Interviewer: The target is an ADP-ribosyltransferase from Enterobacterales: MTGLSACLGRSTYDELAEQMESRKGCHDDVWEVDDKVSIFYYTGDNYLQINESLREYSTNALVTKDTKIKSVADFISSALSKTKDHSYDLVFRWENDVHLDIRSVEVGNIIRYASFVSTSVDPKFTFYNSKPRKLTIKEPLGAYIADYSKCNIESELLIDKGAFFIIEHIDVKSNSIALRQLDSSELLQIKTNLINGEVA

The starting nanobody, numbered sequentially along its chain, is: QVQLVESGGGLVQAGGSLRLSCAASGITVSSATMAWYRQDPGKQRALVARIFISGSTNYDDSVKGRFTISRDNAKNTVHLQMNSLKPEDTAVYYCNAVLSRVDDGYWGQGTQVTVSS

Co-folded model of the target and the binder:
């Protein structure tokens, strides 16, 4: 019994592990079964609750330091730490103003996402022609996970929780923001100028 | 273009019932994860009930056994049946739709629910 099995419960773990047994993908050389199960678990129905819990924890120090959800999130981060896909210079995400108000930020601001950041490598991906804010993210530090996802139509590159981004362009007319992900060396140089961008 | 329109809110006595409706256009409610959230003054929106594409549901502990989320696919509508209402249930209730992990989804304008003692 693994730590992930104990965290998810035996029945849930065994079901997901069985589904991952036949799944092939671009990280098979470094990901073990638990890495794949954690990614598959995220991409099912669970990403909403996981990301909501991460946002709540970041705004309320009394919340969830020992929860199942926090532990599952750490298994996902462990999988993402083992590999990054550098072949994608640009990834895309669509969100609304509830979490980040385009009028409250400016170019040069640094924002942090407490949650995992799901992105698509396909610039034309969307379920519907709507006007949610388009995020364009340069130099992403994430793993392509579509091969291990319950539904792979997003062509998803997953960025780890707690990532930092700098705002490079804002276009209010098209409701779009261009971001660049910051790496750990850049973060060491700019810790004192951080602005929280993601609301819980 | 996606639009979510809530209705059915209002003033009700404690112990009473309300049925909230969320009429969707531009999306199919059976193809999205649909949810009801509430917002108290000065606080962030909090999940009340969620119905997944699979039909599975998730409820906040404070409403389990009293509230039921459901879909009417023929009318492209999601409902929240609110029974045994308490003054603590007073809030603005929002409908939410999420279609994918890379799209943060859509929100309605909200409907006020007020429960008098």
């Amino acid at each position: 019994m693994t730590g992930l099995s104990a965290c998810l419960g035996r029945s849930t773990y065994d079901e997901l592990a069985e589904q991952m047994e036949s799944r092939k993908g671009c990280h098979d050389d470094v990901w073990e079964v638990d890495d794949k199960v954690s990614i598959f678990y995220y991409t099912g129905d669970n990403y909403l609750q996981i990301n909501e819990s991460l946002r709540e924890y970041s705004t309320n120090a009394l919340v969830t330091k020992d929860t199942k959800i926090k532990s599952v999130a750490d298994f996902i981060s462990s999988a993402l730490s083992k590999t990054k896909d550098h072949s994608y210079d640009l990834v895309f995400r669509w969100e609304n103003d509830v979490h980040l108000d385009i009028r409250s930020v400016e170019v040069g601001n640094i924002i942090r996402y407490a949650s995992f950041v799901s992105t698509s490598v396909d610039p034309k991906f969307t379920f519907y022609n709507s006007k949610p804010r388009k995020l364009t993210i340069k130099e992403p530090l994430g793993a392509y996970i579509a091969d291990y996802s319950k539904c792979n139509i997003e062509s998803e590159l997953l960025i780890d929780k707690g990532a930092f981004f700098i705002i490079e362009h804002i276009d209010v007319k098209s409701n779009s923001i261009a971001l660049r992900q910051l790496d750990s060396s850049e973060l060491l140089q700019i810790k004192t100028n951080l602005i929280n961008g993601e609301v819980a | 273009q996606v639009q979510l329109v809530e209705s059915g809110g209002g003033l009700v006595q404690a112990g009473g019932s309300l049925r909230l409706s969320c009429a969707a256009s531009g999306i199919t409610v059976s193809s999205a994860t649909m949810a009801w959230y509430r917002q108290d003054p000065g606080k962030q929106r909090a999940l009340v009930a969620r119905i997944f594409i699979s039909g599975s549901t998730n409820y906040d502990d404070s409403v389990k056994g009293r509230f039921t989320i459901s879909r009417d696919n023929a009318k492209n509508t999601v409902h929240l049946q609110m029974n045994s209402l308490k003054p603590e249930d007073t809030a603005v209730y929002y409908c939410n739709a999420v279609l994918s992990r890379v799209d943060d989804g859509y929100w309605g304008q909200g409907t006020q629910v007020t429960v008098s003692s």

Designer: Every structure and binding effect here is a model's prediction, presumably reasonable but not measured.

Interviewer: Does binding get worse or better with the binder mutation V102L?

Designer: Much worse, the model predicts. Binder V102 pairs backbones with target W94 and nestles against W94, S118, T119, S120, F125 and E154. Leucine leaves no reliable binding pose, suggesting a tight pocket.

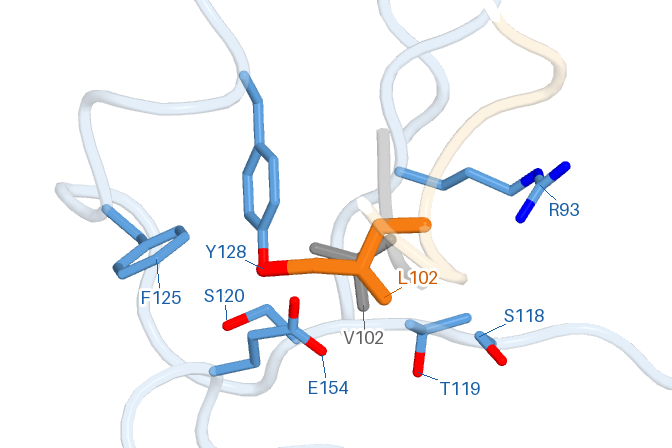
V102L, with the old side chain gray, the new one orange, and target residues including S118, F125 and E154 blue. Only one of the repeated predictions is pictured each time, with dashes for its possible hydrogen bonds; the text follows the consensus of the predictions, so the two can differ.

Interviewer: What's the binding outcome of G105K?

Designer: A large predicted reduction. Binder G105 only grazes target N96, yet with lysine the binder's placement becomes uncertain. This part of CDR3 may need glycine's small size or flexibility.

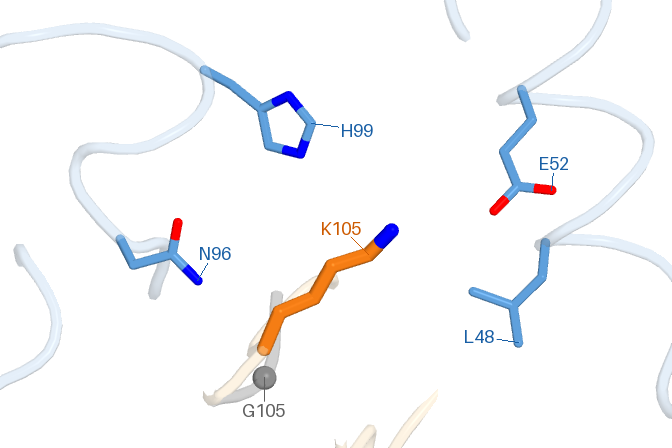
G105K laid onto the reference pose, near target L48, E52, N96 and H99.

Interviewer: Would ordering V102Q give me a better binder than I have now?

Designer: No, it is expected to be far worse. Valine's fit against target W94 and F125 gives way to no dependable pose. Glutamine is polar and, like leucine, may reach too far.

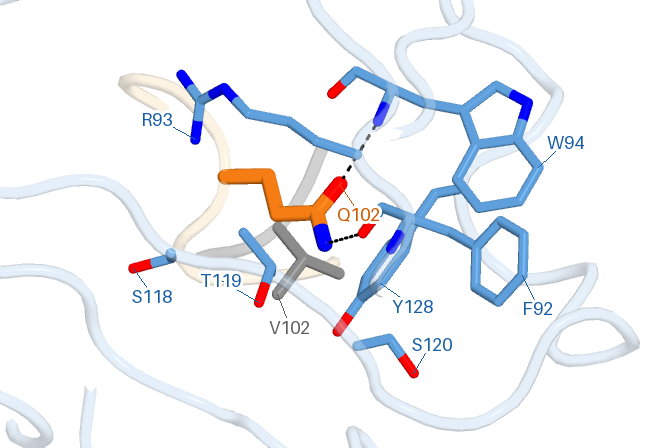
V102Q with target R93, W94, S118, T119 and S120.

Interviewer: Would the nanobody bind better or worse after F52Y?

Designer: Better, by prediction, so this design becomes the reference. Either ring in CDR2 rests against target D45. Tyrosine's hydroxyl may suit that polar surface, but the unchanged contact doesn't explain the gain.

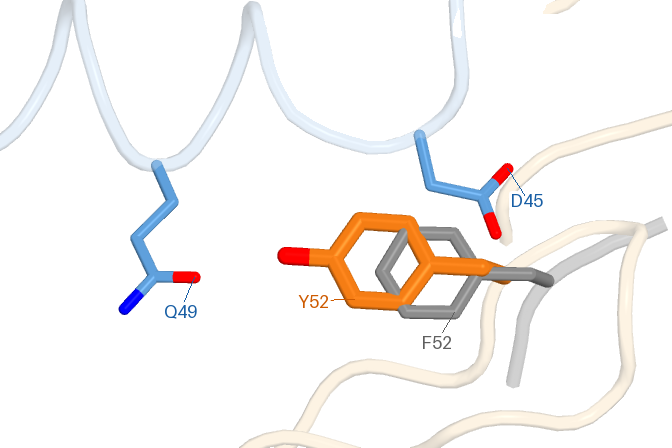
F52Y with target D45 and Q49.

Interviewer: What's the effect of L99Y on binding?

Designer: Positive, as modelled, and it joins F52Y in the reference. Both side chains lie against target F127 and Y128, where an aromatic ring may fit better. Neighboring binder S100 also gains a hydrogen bond to target E154.

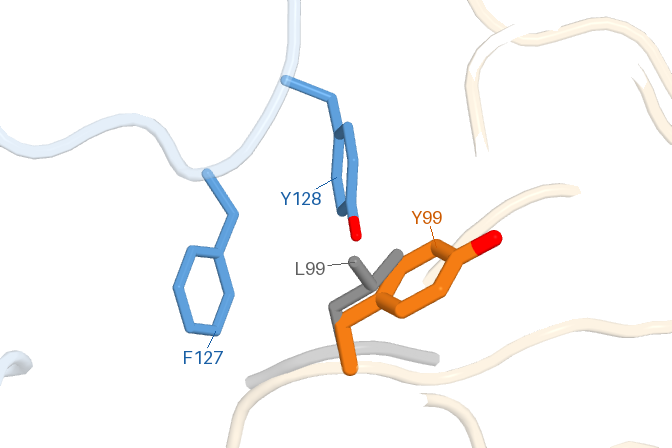
L99Y with target F127 and Y128.

Interviewer: Can you tell me whether binding gets worse or better with V102F?

Designer: Far worse, according to the model, which cannot settle on a complex. A phenyl ring is probably too bulky for the space valine fills beside target S118, T119 and S120.

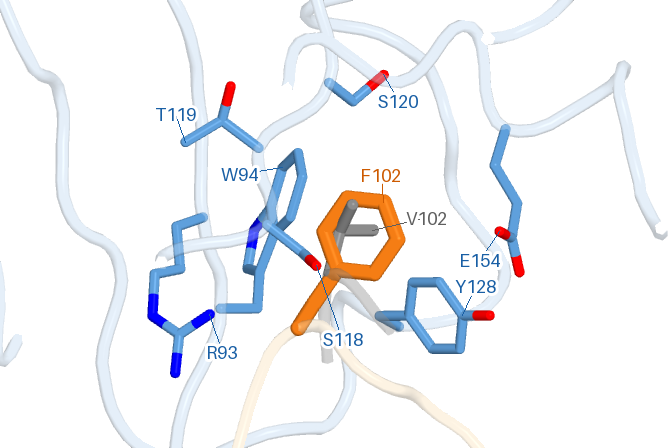
V102F with target W94, S118, T119, S120 and E154.

Interviewer: What does G105Y do to binding?

Designer: It brings a steep computed reduction. In the current reference, binder G105 hydrogen-bonds through its backbone to target N96. Tyrosine yields no trustworthy pose, perhaps because a side chain distorts this stretch.

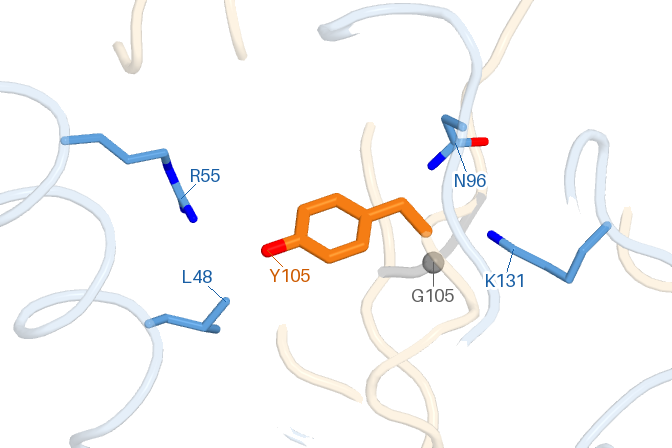
G105Y laid onto the reference pose, near target L48, R55, N96 and K131.

Interviewer: Would R50H give me a better binder?

Designer: No, a much worse one is predicted. Binder R50 in CDR2 leans on target L48 and forms a salt bridge with target E52. Histidine, shorter and mostly uncharged, probably cannot replace that bridge, and the pose becomes uncertain.

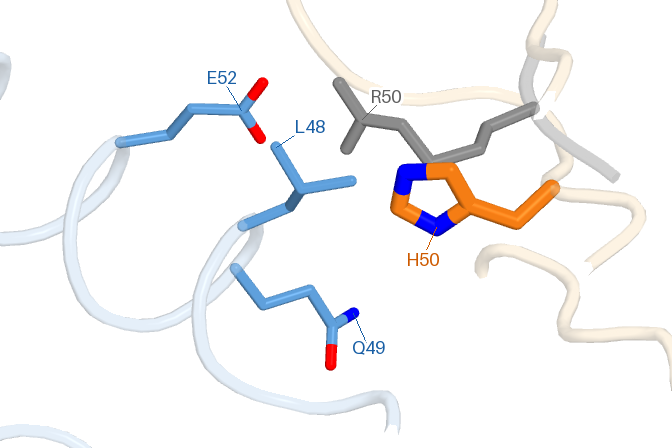
R50H with target L48, Q49 and E52.

Interviewer: Would it bind better or worse after S100L?

Designer: Much worse, as computed, with no convincing placement. Binder S100 touches and hydrogen-bonds to target E154. Leucine removes the hydroxyl and would put nonpolar bulk beside that charge.

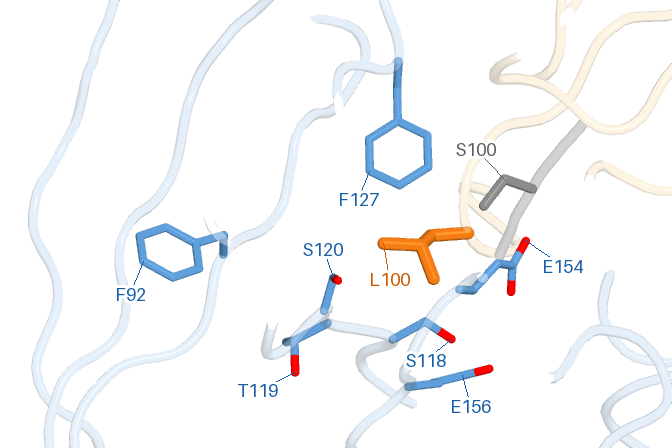
S100L with target S118, S120, F127 and E154.

Interviewer: What's the effect of D104S?

Designer: Positive, the model says, and the reference now includes it. Serine keeps the backbone pairing with target W94, the packing against E95 and the hydrogen bond to N96's backbone. Another bond to N96 goes, as do binder S54's bond to target D45 and binder Y106's contact with target Y128. Removing a negative charge beside target E95 may outweigh those losses.

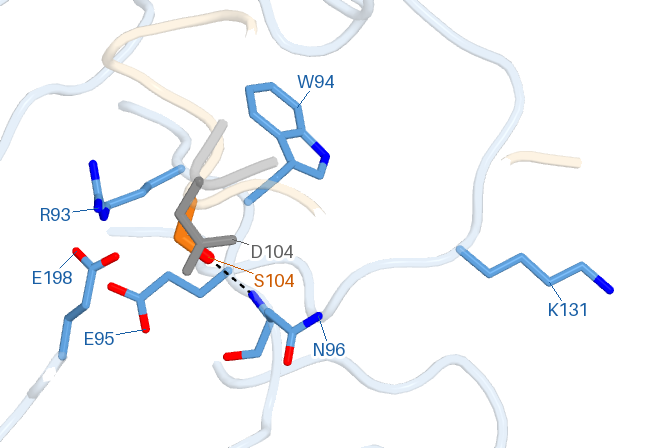
D104S with target R93, W94, E95 and N96.

Interviewer: On this reference, does binding get worse or better with V102L?

Designer: Again far worse, by prediction. This time leucine keeps valine's contacts, but its neighbors change. Binder R101 loses its bond to target C151's backbone and its packing against E156, while binder S100 loses contact with target F125. New contacts from binder R101 to target S149 and binder Y106 to target Y128 apparently don't compensate. The larger side chain may push the loop out of position.

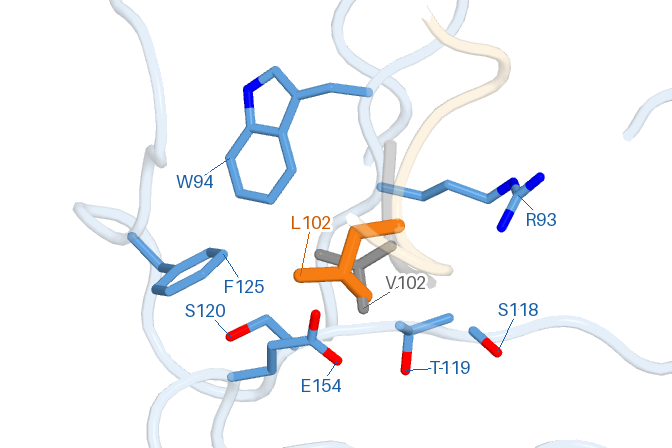
V102L with target W94, S118, T119, S120, F125 and E154.

Interviewer: What's the binding outcome of S100F?

Designer: A large modelled reduction. Binder S100 now sits against target F125 while bonding to E154. Phenylalanine cannot make that hydrogen bond and probably crowds the site, and no clear pose emerges.

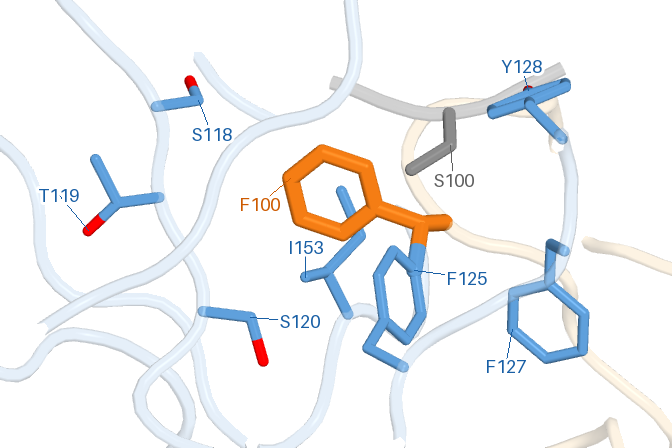
S100F with target S120, F125, F127 and Y128.

Interviewer: Would ordering Y52R get me a better binder?

Designer: No, the prediction is a far worse one. Binder Y52 rests against target D45, so a salt bridge looks plausible, but the arginine design has no reliable pose. An aromatic ring seems to matter more here than opposite charge.

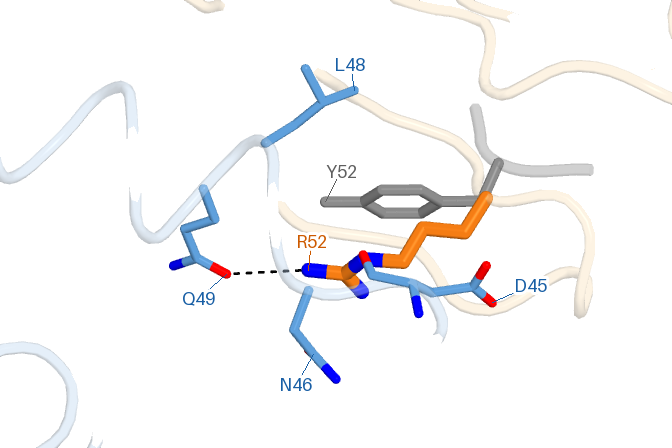
Y52R with target D45, N46, L48 and Q49.

Interviewer: Is binding better or worse after S100Y?

Designer: Much worse in the model, which leaves the complex unresolved. Tyrosine has a hydroxyl, but probably holds it too far out to copy serine's bond to target E154. Like leucine and phenylalanine, it also adds considerable bulk.

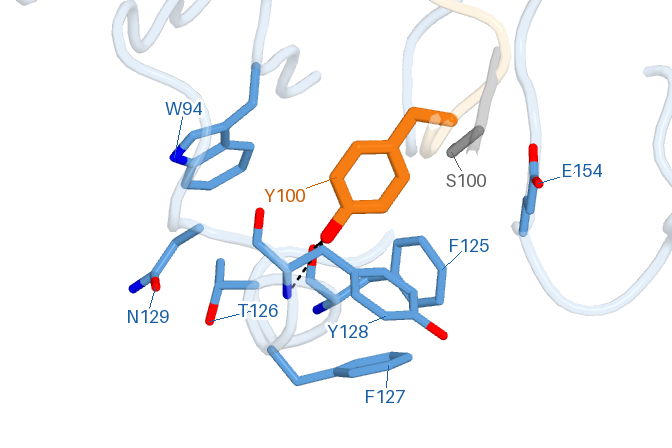
S100Y with target W94, F125, F127, Y128 and E154.

Interviewer: Briefly, what's the effect of R101T?

Designer: Strongly negative, as predicted. Binder R101 forms salt bridges with target E154 and E156, lies against Y42, T43 and Y47, and hydrogen-bonds to the backbones of T43 and C151. Threonine has neither the reach nor the charge, which likely explains why no credible pose remains.

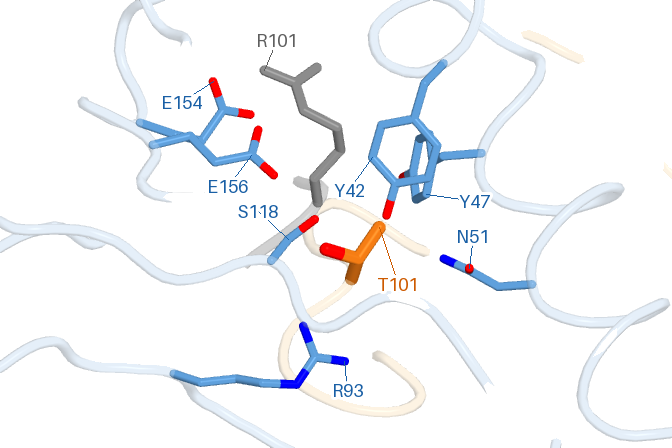
R101T laid onto the reference pose, near target Y42, Y47, E154 and E156.

Interviewer: Does G105H make binding worse or better?

Designer: Far worse, the model expects. Glycine's backbone bonds to target N96, whereas histidine leaves the binder without a definite placement. As with lysine and tyrosine, the loop may not accommodate the side chain.

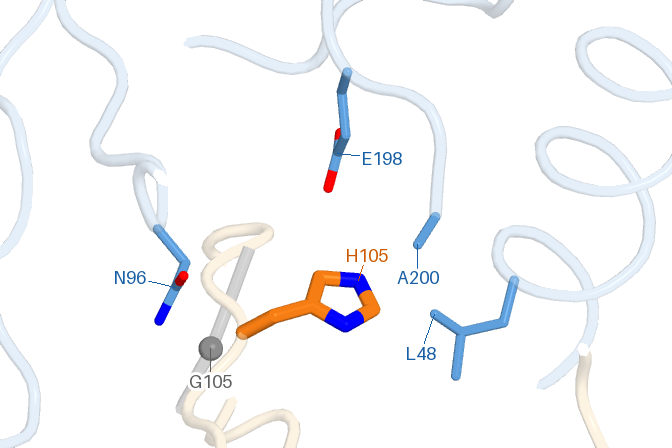
G105H laid onto the reference pose, near target L48, N96, E198 and A200.

Interviewer: What's the outcome of V102H for binding?

Designer: A large predicted reduction, with no dependable pose. Histidine probably overfills valine's pocket among target W94, F125 and E154, consistent with leucine, glutamine and phenylalanine.

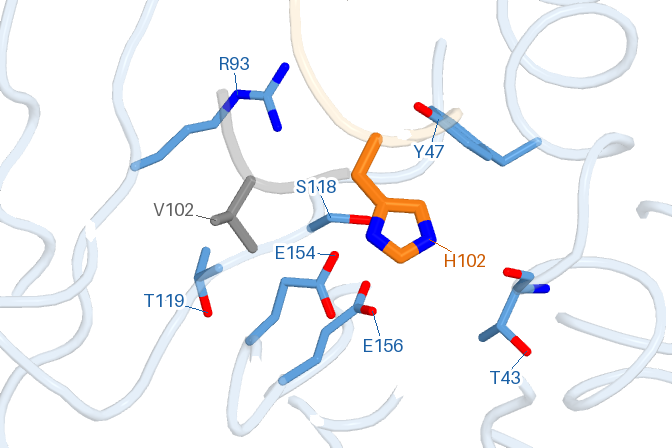
V102H laid onto the reference pose, near target R93, S118, T119 and E154.

Interviewer: Which design is best overall?

Designer: F52Y+L99Y+D104S, which is predicted to bind far better than the start, with moderate confidence in its modelled interface. Its sequence is: QVQLVESGGGLVQAGGSLRLSCAASGITVSSATMAWYRQDPGKQRALVARIYISGSTNYDDSVKGRFTISRDNAKNTVHLQMNSLKPEDTAVYYCNAVYSRVDSGYWGQGTQVTVSS

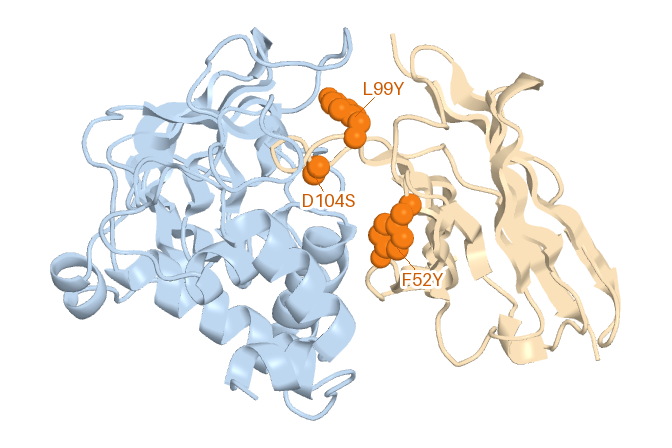
The whole final complex, with the target pale blue, the binder pale orange and the side chains of F52Y+L99Y+D104S as orange spheres.

Interviewer: What does this target want from a binder?

Designer: The predictions favor an interface carried mainly by CDR3. Binder R101 supplies a long, positive side chain for target E154 and E156, and compact V102 fills the adjoining pocket. The backbones of binder positions 102 and 104 pair with target W94. Around that core, the binder does best with aromatic Y99 against target F127 and Y128, small, polar S100 bonding to target E154, neutral S104 beside target E95, and glycine at 105.

In CDR2, the predictions favor arginine at binder position 50 for target E52, and an aromatic ring at binder position 52, preferably tyrosine, against target D45. They argue against adding bulk at binder positions 100, 102 or 105, swapping either arginine for a shorter, neutral residue, or trading the ring at 52 for arginine just because an acid lies nearby.